Side-chain swaps in a nanobody against a bacterial ABM domain-containing protein

A lone arginine sits on a helix at this site on a bacterial ABM domain-containing protein, in the company of helical leucines, hydrophobic strand residues and an acidic loop. The binder is a 124-residue nanobody. All structures and binding outcomes here come from computation, not measurement.

Target: MPENLTVIAHLRAKPGQETALRDALTALVEPTLREPGCIAYDLHVAVDEAGSFHFHEVWRGPDEHAANLQRPHLRAFLAQADDLLDGDIHVNLLRRLAPVT

Starting binder: QVQLVESGGSLVQPGGSLRLSCAASGRTFIIYTMGWFRQAPGKEREFVAAIRLIYGTTNYADSAKGRFTLSRDNTKNTVYLQMNSLKPDDTAVYYCAAEFGAGDVPPAEDYDYWGQGTQVTVSS

A model of the two together, with the target as the first chain:
């Protein structure tokens, strides 16, 4: 059976844009959870750094994650990313090794 | 907003090799597809190769398969086109392009950003 794809994405706000970035990222959550093959789409903020955000995502497979990158809500966010982000978006594609249940 | 700068084009002999670079400035988005196109004088621009940056997956035109290799260095926001076994038919201006939204093999009209081009000339 195909294995699920785990994705960890890290985004950092420009100084002064922490609330704006948080609001923009939060707005992605409900639309993304409704997409085919989205299993989890959890937004986190670092405990020791305001403006440092992580998504923990689980997708049925790479095709479903690739489709997410083309959705209008994600494209709309990415179009404003230059104004909000400090640096690059860092993305790790992962296969879960444990738990195996 | 992304600016793309190509480099590495030069004059080489048939059978030679070249490495083209495309550096993205402004902001790197791991979610882009980066493509190389080329245009010879009097001809239409044609697809050469593309890479989906987030997956590292590559696609090549038939004319490039087996001879060209597209790779990436995400720490430098740069993609490379290694061209081996060059032929006179490879002579062209080579353009780097970026497609927002990580399409698999986007057609030329879907690319949002284009570089200025770098000249590759293959002659004896």
């Amino acid at each position: 059976m195909p294995e699920n794809l785990t994705v960890i994405a890290h985004l950092r706000a420009k100084p002064g844009q922490e609330t704006a970035l948080r609001d923009a990222l939060t707005a992605l959550v409900e639309p993304t959870l409704r997409e085919p093959g989205c299993i989890a789409y959890d937004l986190h903020v670092a405990v020791d750094e305001a403006g440092s955000f992580h998504f923990h995502e689980v997708w049925r497979g790479p095709d479903e994650h690739a489709a997410n990158l083309q959705r209008p809500h994600l494209r709309a966010f990415l179009a404003q990313a230059d104004d909000l982000l400090d640096g690059d978006i860092h993305v790790n594609l992962l296969r879960r090794l444990a738990p195996v249940t | 907003q992304v600016q793309l700068v190509e480099s590495g084009g030069s004059l080489v002999q048939p059978g030679g090799s070249l490495r083209l670079s495309c550096a993205a400035s402004g902001r790197t988005f791991i979610i882009y597809t980066m493509g190389w196109f080329r245009q010879a004088p009097g001809k239409e621009r044609e697809f050469v190769a593309a890479i989906r940056l987030i997956y590292g997956t590559t696609n090549y035109a038939d004319s490039a398969k087996g001879r060209f290799t597209l790779s990436r260095d995400n720490t430098k926001n740069t993609v490379y086109l290694q061209m081996n076994s060059l032929k006179p038919d490879d002579t062209a201006v080579y353009y780097c392009a970026a497609e927002f939204g990580a399409g698999d093999v986007p057609p030329a009209e879907d690319y949002d950003y284009w570089g200025q081009g770098t000249q590759v000339t293959v002659s004896s």

Numbering runs sequentially along each chain, not by an antibody scheme. Swaps refer to the binder, and three-letter names to the target unless marked otherwise. Each mutant is built on, and compared with, the best design so far: the incumbent.

1. Q: How do I54L, E99T, F100V and G103K affect binding? In CDR2, binder Ile54 touches His65, Leu69, Val91 and Leu93. In CDR3, binder Phe100 meets Arg75 and Leu78, while positions 99 and 103 graze Arg75 and Gln70 respectively. A: Favourably: predicted binding improves, and all four swaps carry forward. Binder Leu54 rests on Val91 and Leu93, binder Val100 rests on Leu69 and Leu78, and positions 99 and 103 make no lasting contact. Valine may fit well between the leucines, but no swap can be credited alone.

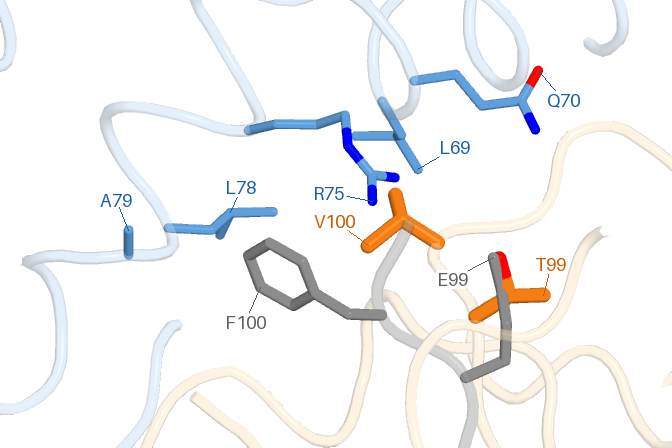
F100V and E99T near Leu69, Arg75 and Leu78, with old side chains gray, new ones orange and target residues blue. Here and below, any dashes link polar atoms that lie close in one sampled model; a bond that most other predictions lack is treated as absent in the text.

2. Q: Should the G26D, L54F, Y55R and G101A mutant bind worse? Binder Tyr55 lies against Pro62 and Leu93 and hydrogen-bonds to His65, binder Leu54 covers Val91 and Leu93, and the glycines hardly reach the target. A: Yes, it is predicted to bind far worse. No reliable pose emerges. Added bulk and charge in CDR2 may disrupt its largely hydrophobic fit.

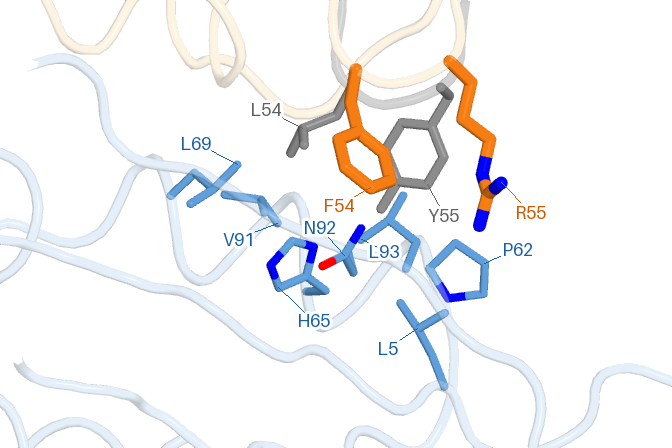
Y55R and L54F, overlaid on the earlier pose, near Pro62, His65 and Leu93.

3. Q: Do L54I, Y55F, V100F and P107R strengthen the hold? Positions 54 and 100 revert from their hydrophobic replacements, position 55 gives up the hydroxyl available to His65, and position 107 has no regular partner. A: No, modelled binding gets much weaker. The binder cannot be placed with confidence, so blaming the hydroxyl or the reversions is conjecture.

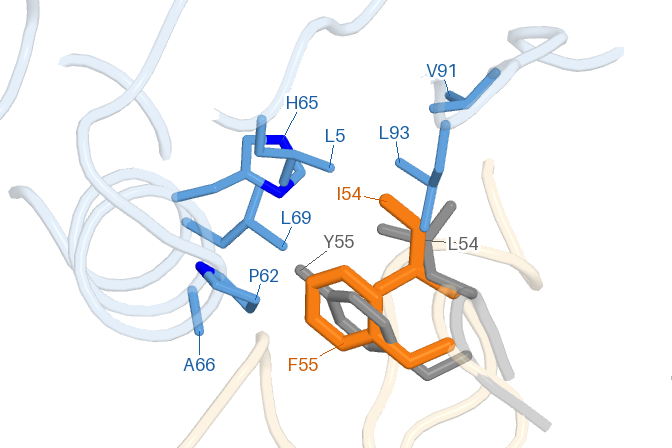
Y55F and L54I near Pro62, His65, Val91 and Leu93.

4. Q: What happens to affinity with G26V, R27V, I30T and Y32D in CDR1? Binder Arg27 lies along Asp82, Leu85 and Gly87 and pairs its backbone with that of Ile89; the others touch little or nothing. A: Predicted affinity falls steeply, leaving no dependable pose. The valines might distort CDR1, or the new aspartate might be unwelcome near the acidic loop.

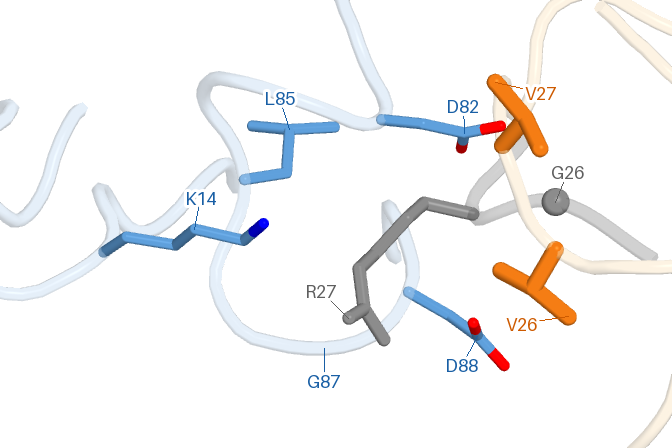
R27V and G26V, overlaid on the earlier pose, near Asp82, Leu85 and Asp88.

5. Q: Does I31L make the binder less sticky? This CDR1 isoleucine leans on Leu78. A: No, it is predicted to be far stickier, and becomes the incumbent. The leucine meets Leu69 instead. Since size and hydrophobicity hardly change, the gain probably comes from where the side chain branches.

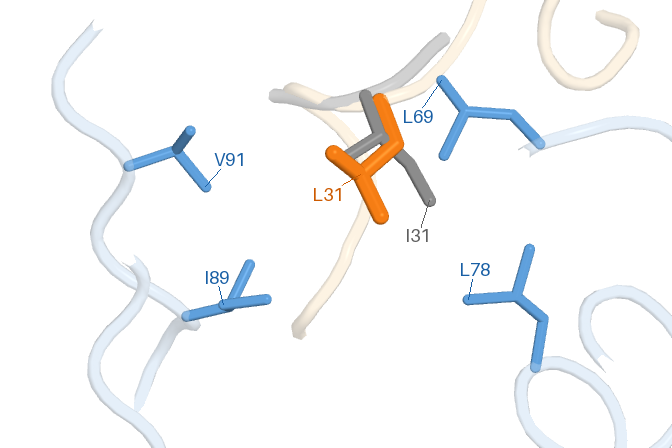
I31L among Leu69, Leu78, Ile89 and Val91.

6. Q: Is binding impaired by G26P and Y55G? Binder Gly26 skims Asp82 and Asp88, while binder Tyr55 covers Pro62 and Leu93 and hydrogen-bonds to His65 and the Pro62 backbone. A: Yes, severely, in the prediction. No convincing complex forms. Losing the tyrosine is a plausible cause, though proline could also strain CDR1.

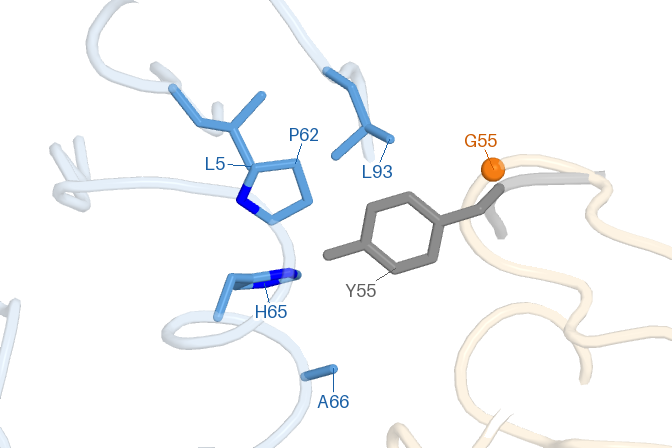
Y55G, overlaid on the earlier pose, near Pro62, His65 and Leu93.

7. Q: What is the effect of R27N, I30L, Y32R and D112E? Binder Arg27 holds the acidic loop, positions 30 and 32 make glancing contacts, and binder Asp112 in CDR3 forms a salt bridge with Arg75. A: Unfavourable: computed binding suffers greatly. The pose is uncertain, so contacts cannot identify the cause.

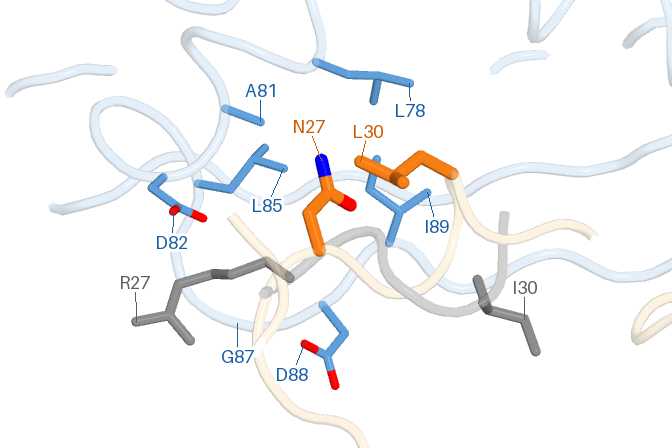
R27N and I30L near Asp82, Leu85 and Ile89.

8. Q: Should V100E bind worse than the incumbent? The valine nestles against Leu69, Arg75 and Leu78. A: Yes, it is expected to be far worse. The glutamate finds no stable partner, even with Arg75 nearby, and binder Asp112 loses its salt bridge. A carboxylate is probably too costly to bury beside leucines.

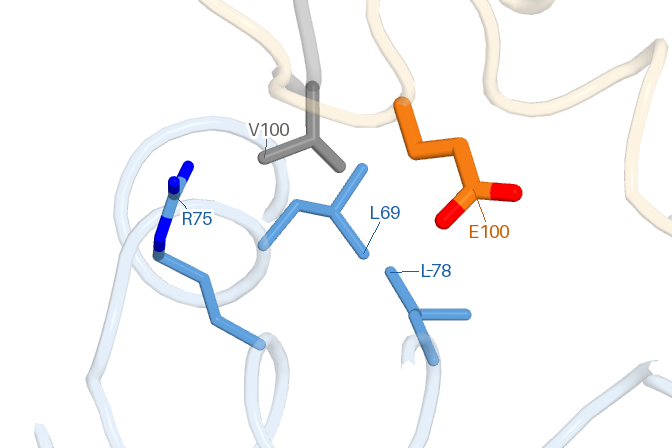
V100E beside Leu69, Arg75 and Leu78.

9. Q: Do G26Q, T28I, L54N and V100T tighten the grip? Position 26 is peripheral, binder Thr28 touches Leu78 and Ile89, and positions 54 and 100 cover the strands and helices respectively. A: No, predicted binding weakens sharply, with no trustworthy pose. Making two hydrophobic contacts more polar is a likely contributor.

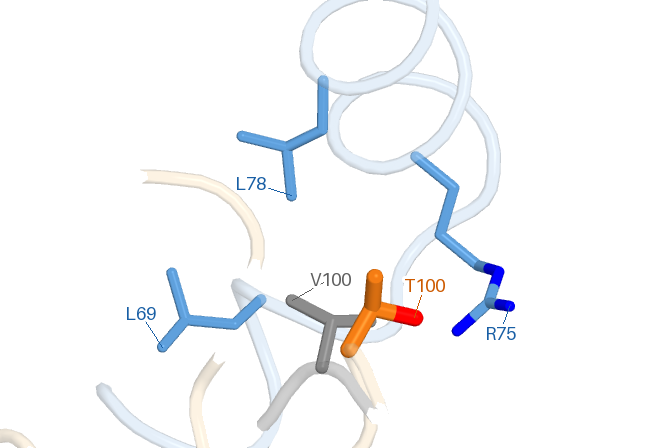
V100T, overlaid on the earlier pose, near Leu69, Arg75 and Leu78.

10. Q: What happens to affinity with R27N alone? The arginine follows the acidic loop, close to the similarly charged Lys14. A: Predicted affinity holds about steady, and the incumbent stays. Asparagine preserves the hydrogen bonds to Asp82, Leu85 and Ile89, all involving backbone atoms, so positive charge seems dispensable. This swap alone does not account for mutant 7.

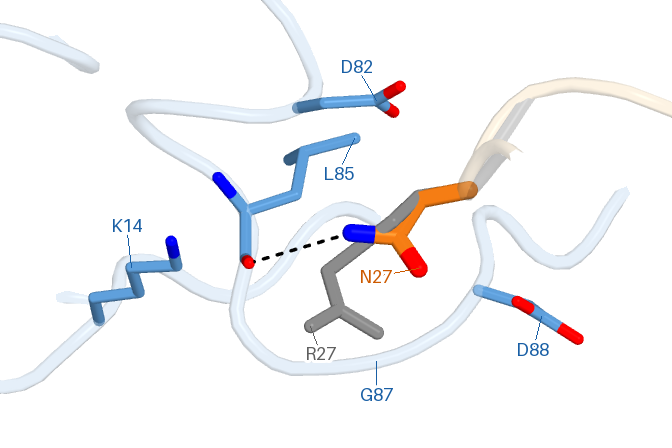
R27N near Lys14, Asp82, Leu85 and Gly87.

11. Q: Is the binder less sticky with L31M and V100I? Both old residues touch Leu69, and the valine also meets Arg75 and Leu78. A: Yes, it is modelled as less sticky. Methionine spans Leu69 and Leu78. Isoleucine keeps Leu78 and bonds to Gln70 through its backbone, but leaves Leu69 and Arg75. Both remain hydrophobic, suggesting that one or both have a less suitable shape.

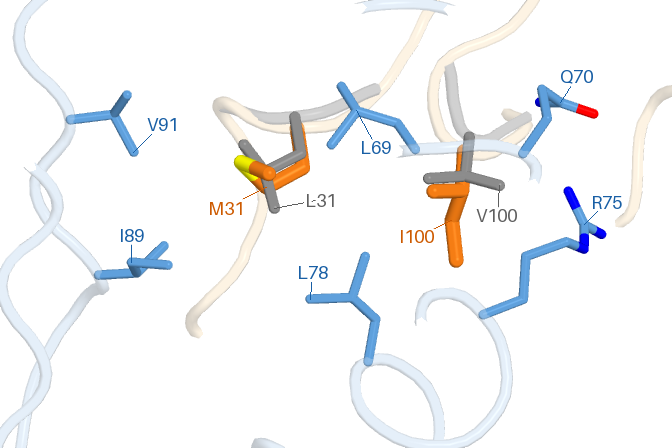
V100I and L31M near Leu69, Gln70, Arg75 and Leu78.

12. Q: Does L54A impair binding? The leucine sits on the strand residues Val91 and Leu93. A: Yes, predicted binding is badly impaired. Alanine only brushes Leu93, and binder Arg27 loses its backbone pairing with Ile89. A methyl group seems too short to cover this patch.

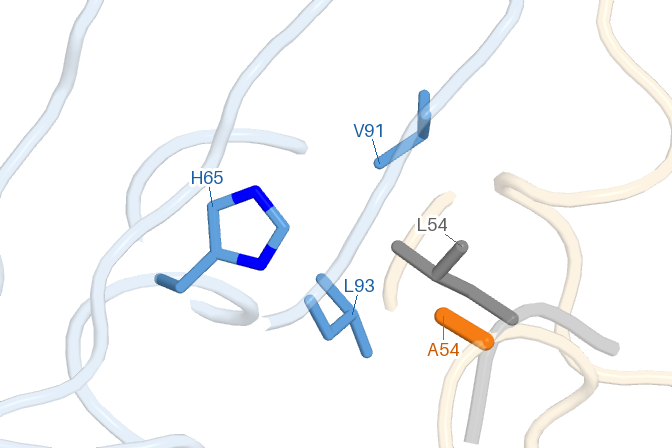
L54A near His65, Val91 and Leu93.

13. Q: How does L31F affect binding? The leucine presses against Leu69. A: Unfavourably: modelled binding suffers heavily. The ring reaches Leu69, Leu78, Ile89 and Val91, while binder Thr28 loses contact with Ile89. Despite touching more of the target, phenylalanine may crowd the interface.

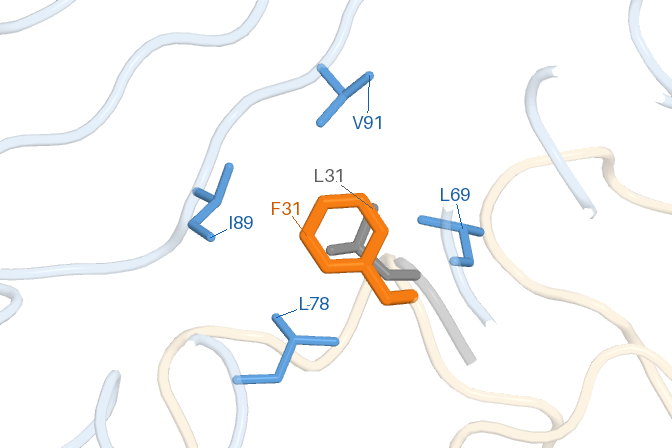
L31F among Leu69, Leu78, Ile89 and Val91.

14. Q: Should L31M with V100E bind worse? The leucine and valine share Leu69, with the valine extending to Arg75 and Leu78. A: Yes, far worse by prediction, and without a settled pose. The glutamate could be enough to explain this, given mutant 8.

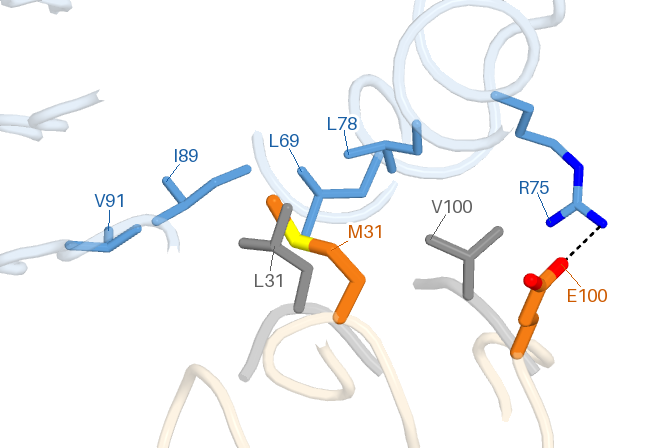
V100E and L31M near Leu69, Arg75 and Leu78.

15. Q: Does V100N strengthen the hold? The valine offers a nonpolar surface to Leu69, Arg75 and Leu78. A: No, computed binding gets weaker. Asparagine hydrogen-bonds to Arg75 and the Leu69 backbone but no longer packs against either leucine. The polar bonds apparently do not repay that loss.

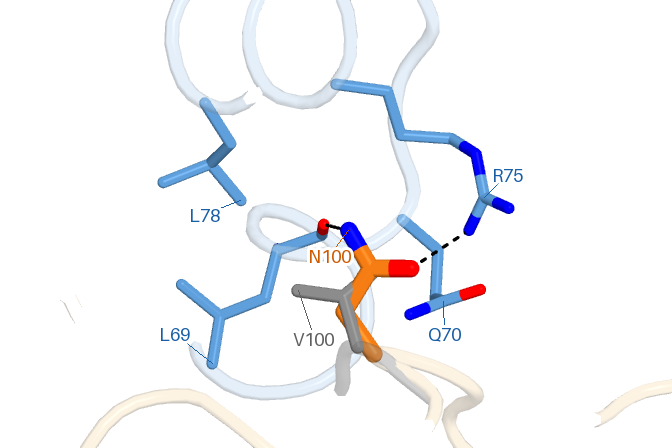
V100N near Leu69, Gln70, Arg75 and Leu78.

16. Q: What happens to affinity with M34I and G101N? Binder Met34 in CDR1 has no consistent target contact, and binder Gly101 in CDR3 skims Ala66, Leu69 and Gln70. A: Predicted affinity rises, and both swaps join the incumbent. The isoleucine stays off the target, the asparagine grazes Gln70 and Arg75, and binder Val100 gains contact with Gln70. These small changes leave the gain largely unexplained; either swap might adjust the loops.

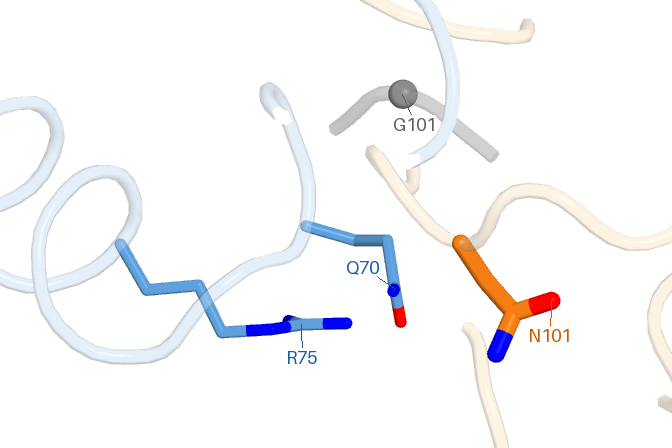
G101N near Gln70 and Arg75, with the old binder overlaid on the new pose.

17. Q: Do T28N and A102L make the binder less sticky? The CDR1 threonine rests on Leu78 and Ile89, and the CDR3 alanine on Gln70. A: Yes, it is predicted to be much less sticky. Asparagine leaves Leu78 and hydrogen-bonds with Asp88 and Ile89, leucine meets Ala66 and Leu69, and binder Arg27 loses its backbone pairing with Ile89. Either swap may shift how the binder sits.

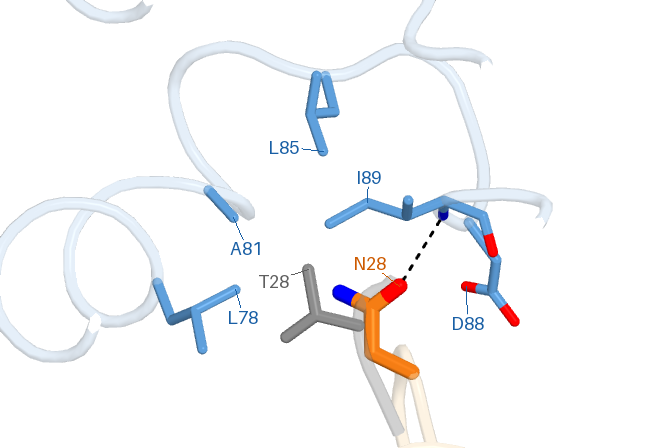
T28N near Leu78, Asp88 and Ile89.

The best design overall is mutant 16, which carries I31L, M34I, I54L, E99T, F100V, G101N and G103K. Its interface is confidently modelled, and it is predicted to bind far better than the start.

Final binder: QVQLVESGGSLVQPGGSLRLSCAASGRTFILYTIGWFRQAPGKEREFVAAIRLLYGTTNYADSAKGRFTLSRDNTKNTVYLQMNSLKPDDTAVYYCAATVNAKDVPPAEDYDYWGQGTQVTVSS

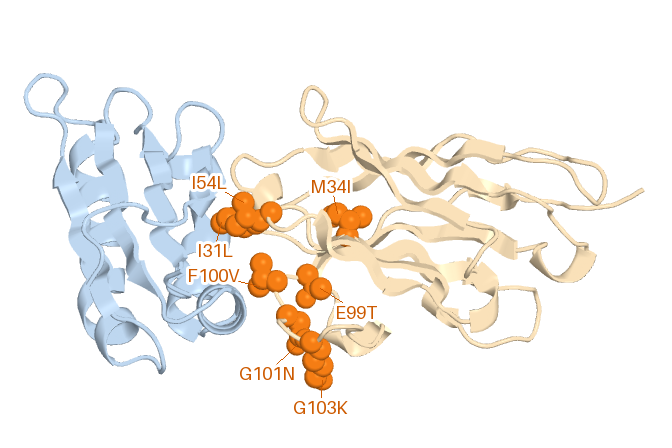
The final complex, with the target pale blue, the binder pale orange and side chains that differ from the start as orange spheres.

The predictions favour closely fitted aliphatic side chains at the centre of the binder's interface: leucine at 31 against Leu69, leucine at 54 over Val91 and Leu93, and valine at 100 among Leu69, Gln70, Arg75 and Leu78. Position 27 accepts arginine or asparagine, both preserving the hydrogen bonds along the acidic loop.

The favoured design also keeps binder Tyr55 at Pro62 and His65, binder Thr28 at Leu78 and Ile89, binder Ala102 at Gln70, and binder Asp112 paired with Arg75, although none is tested alone. The predictions argue against shrinking position 54 to alanine, enlarging 31 to phenylalanine, or putting an acidic or polar residue at 100. On this target, they reward hydrophobic fit over extra contacts.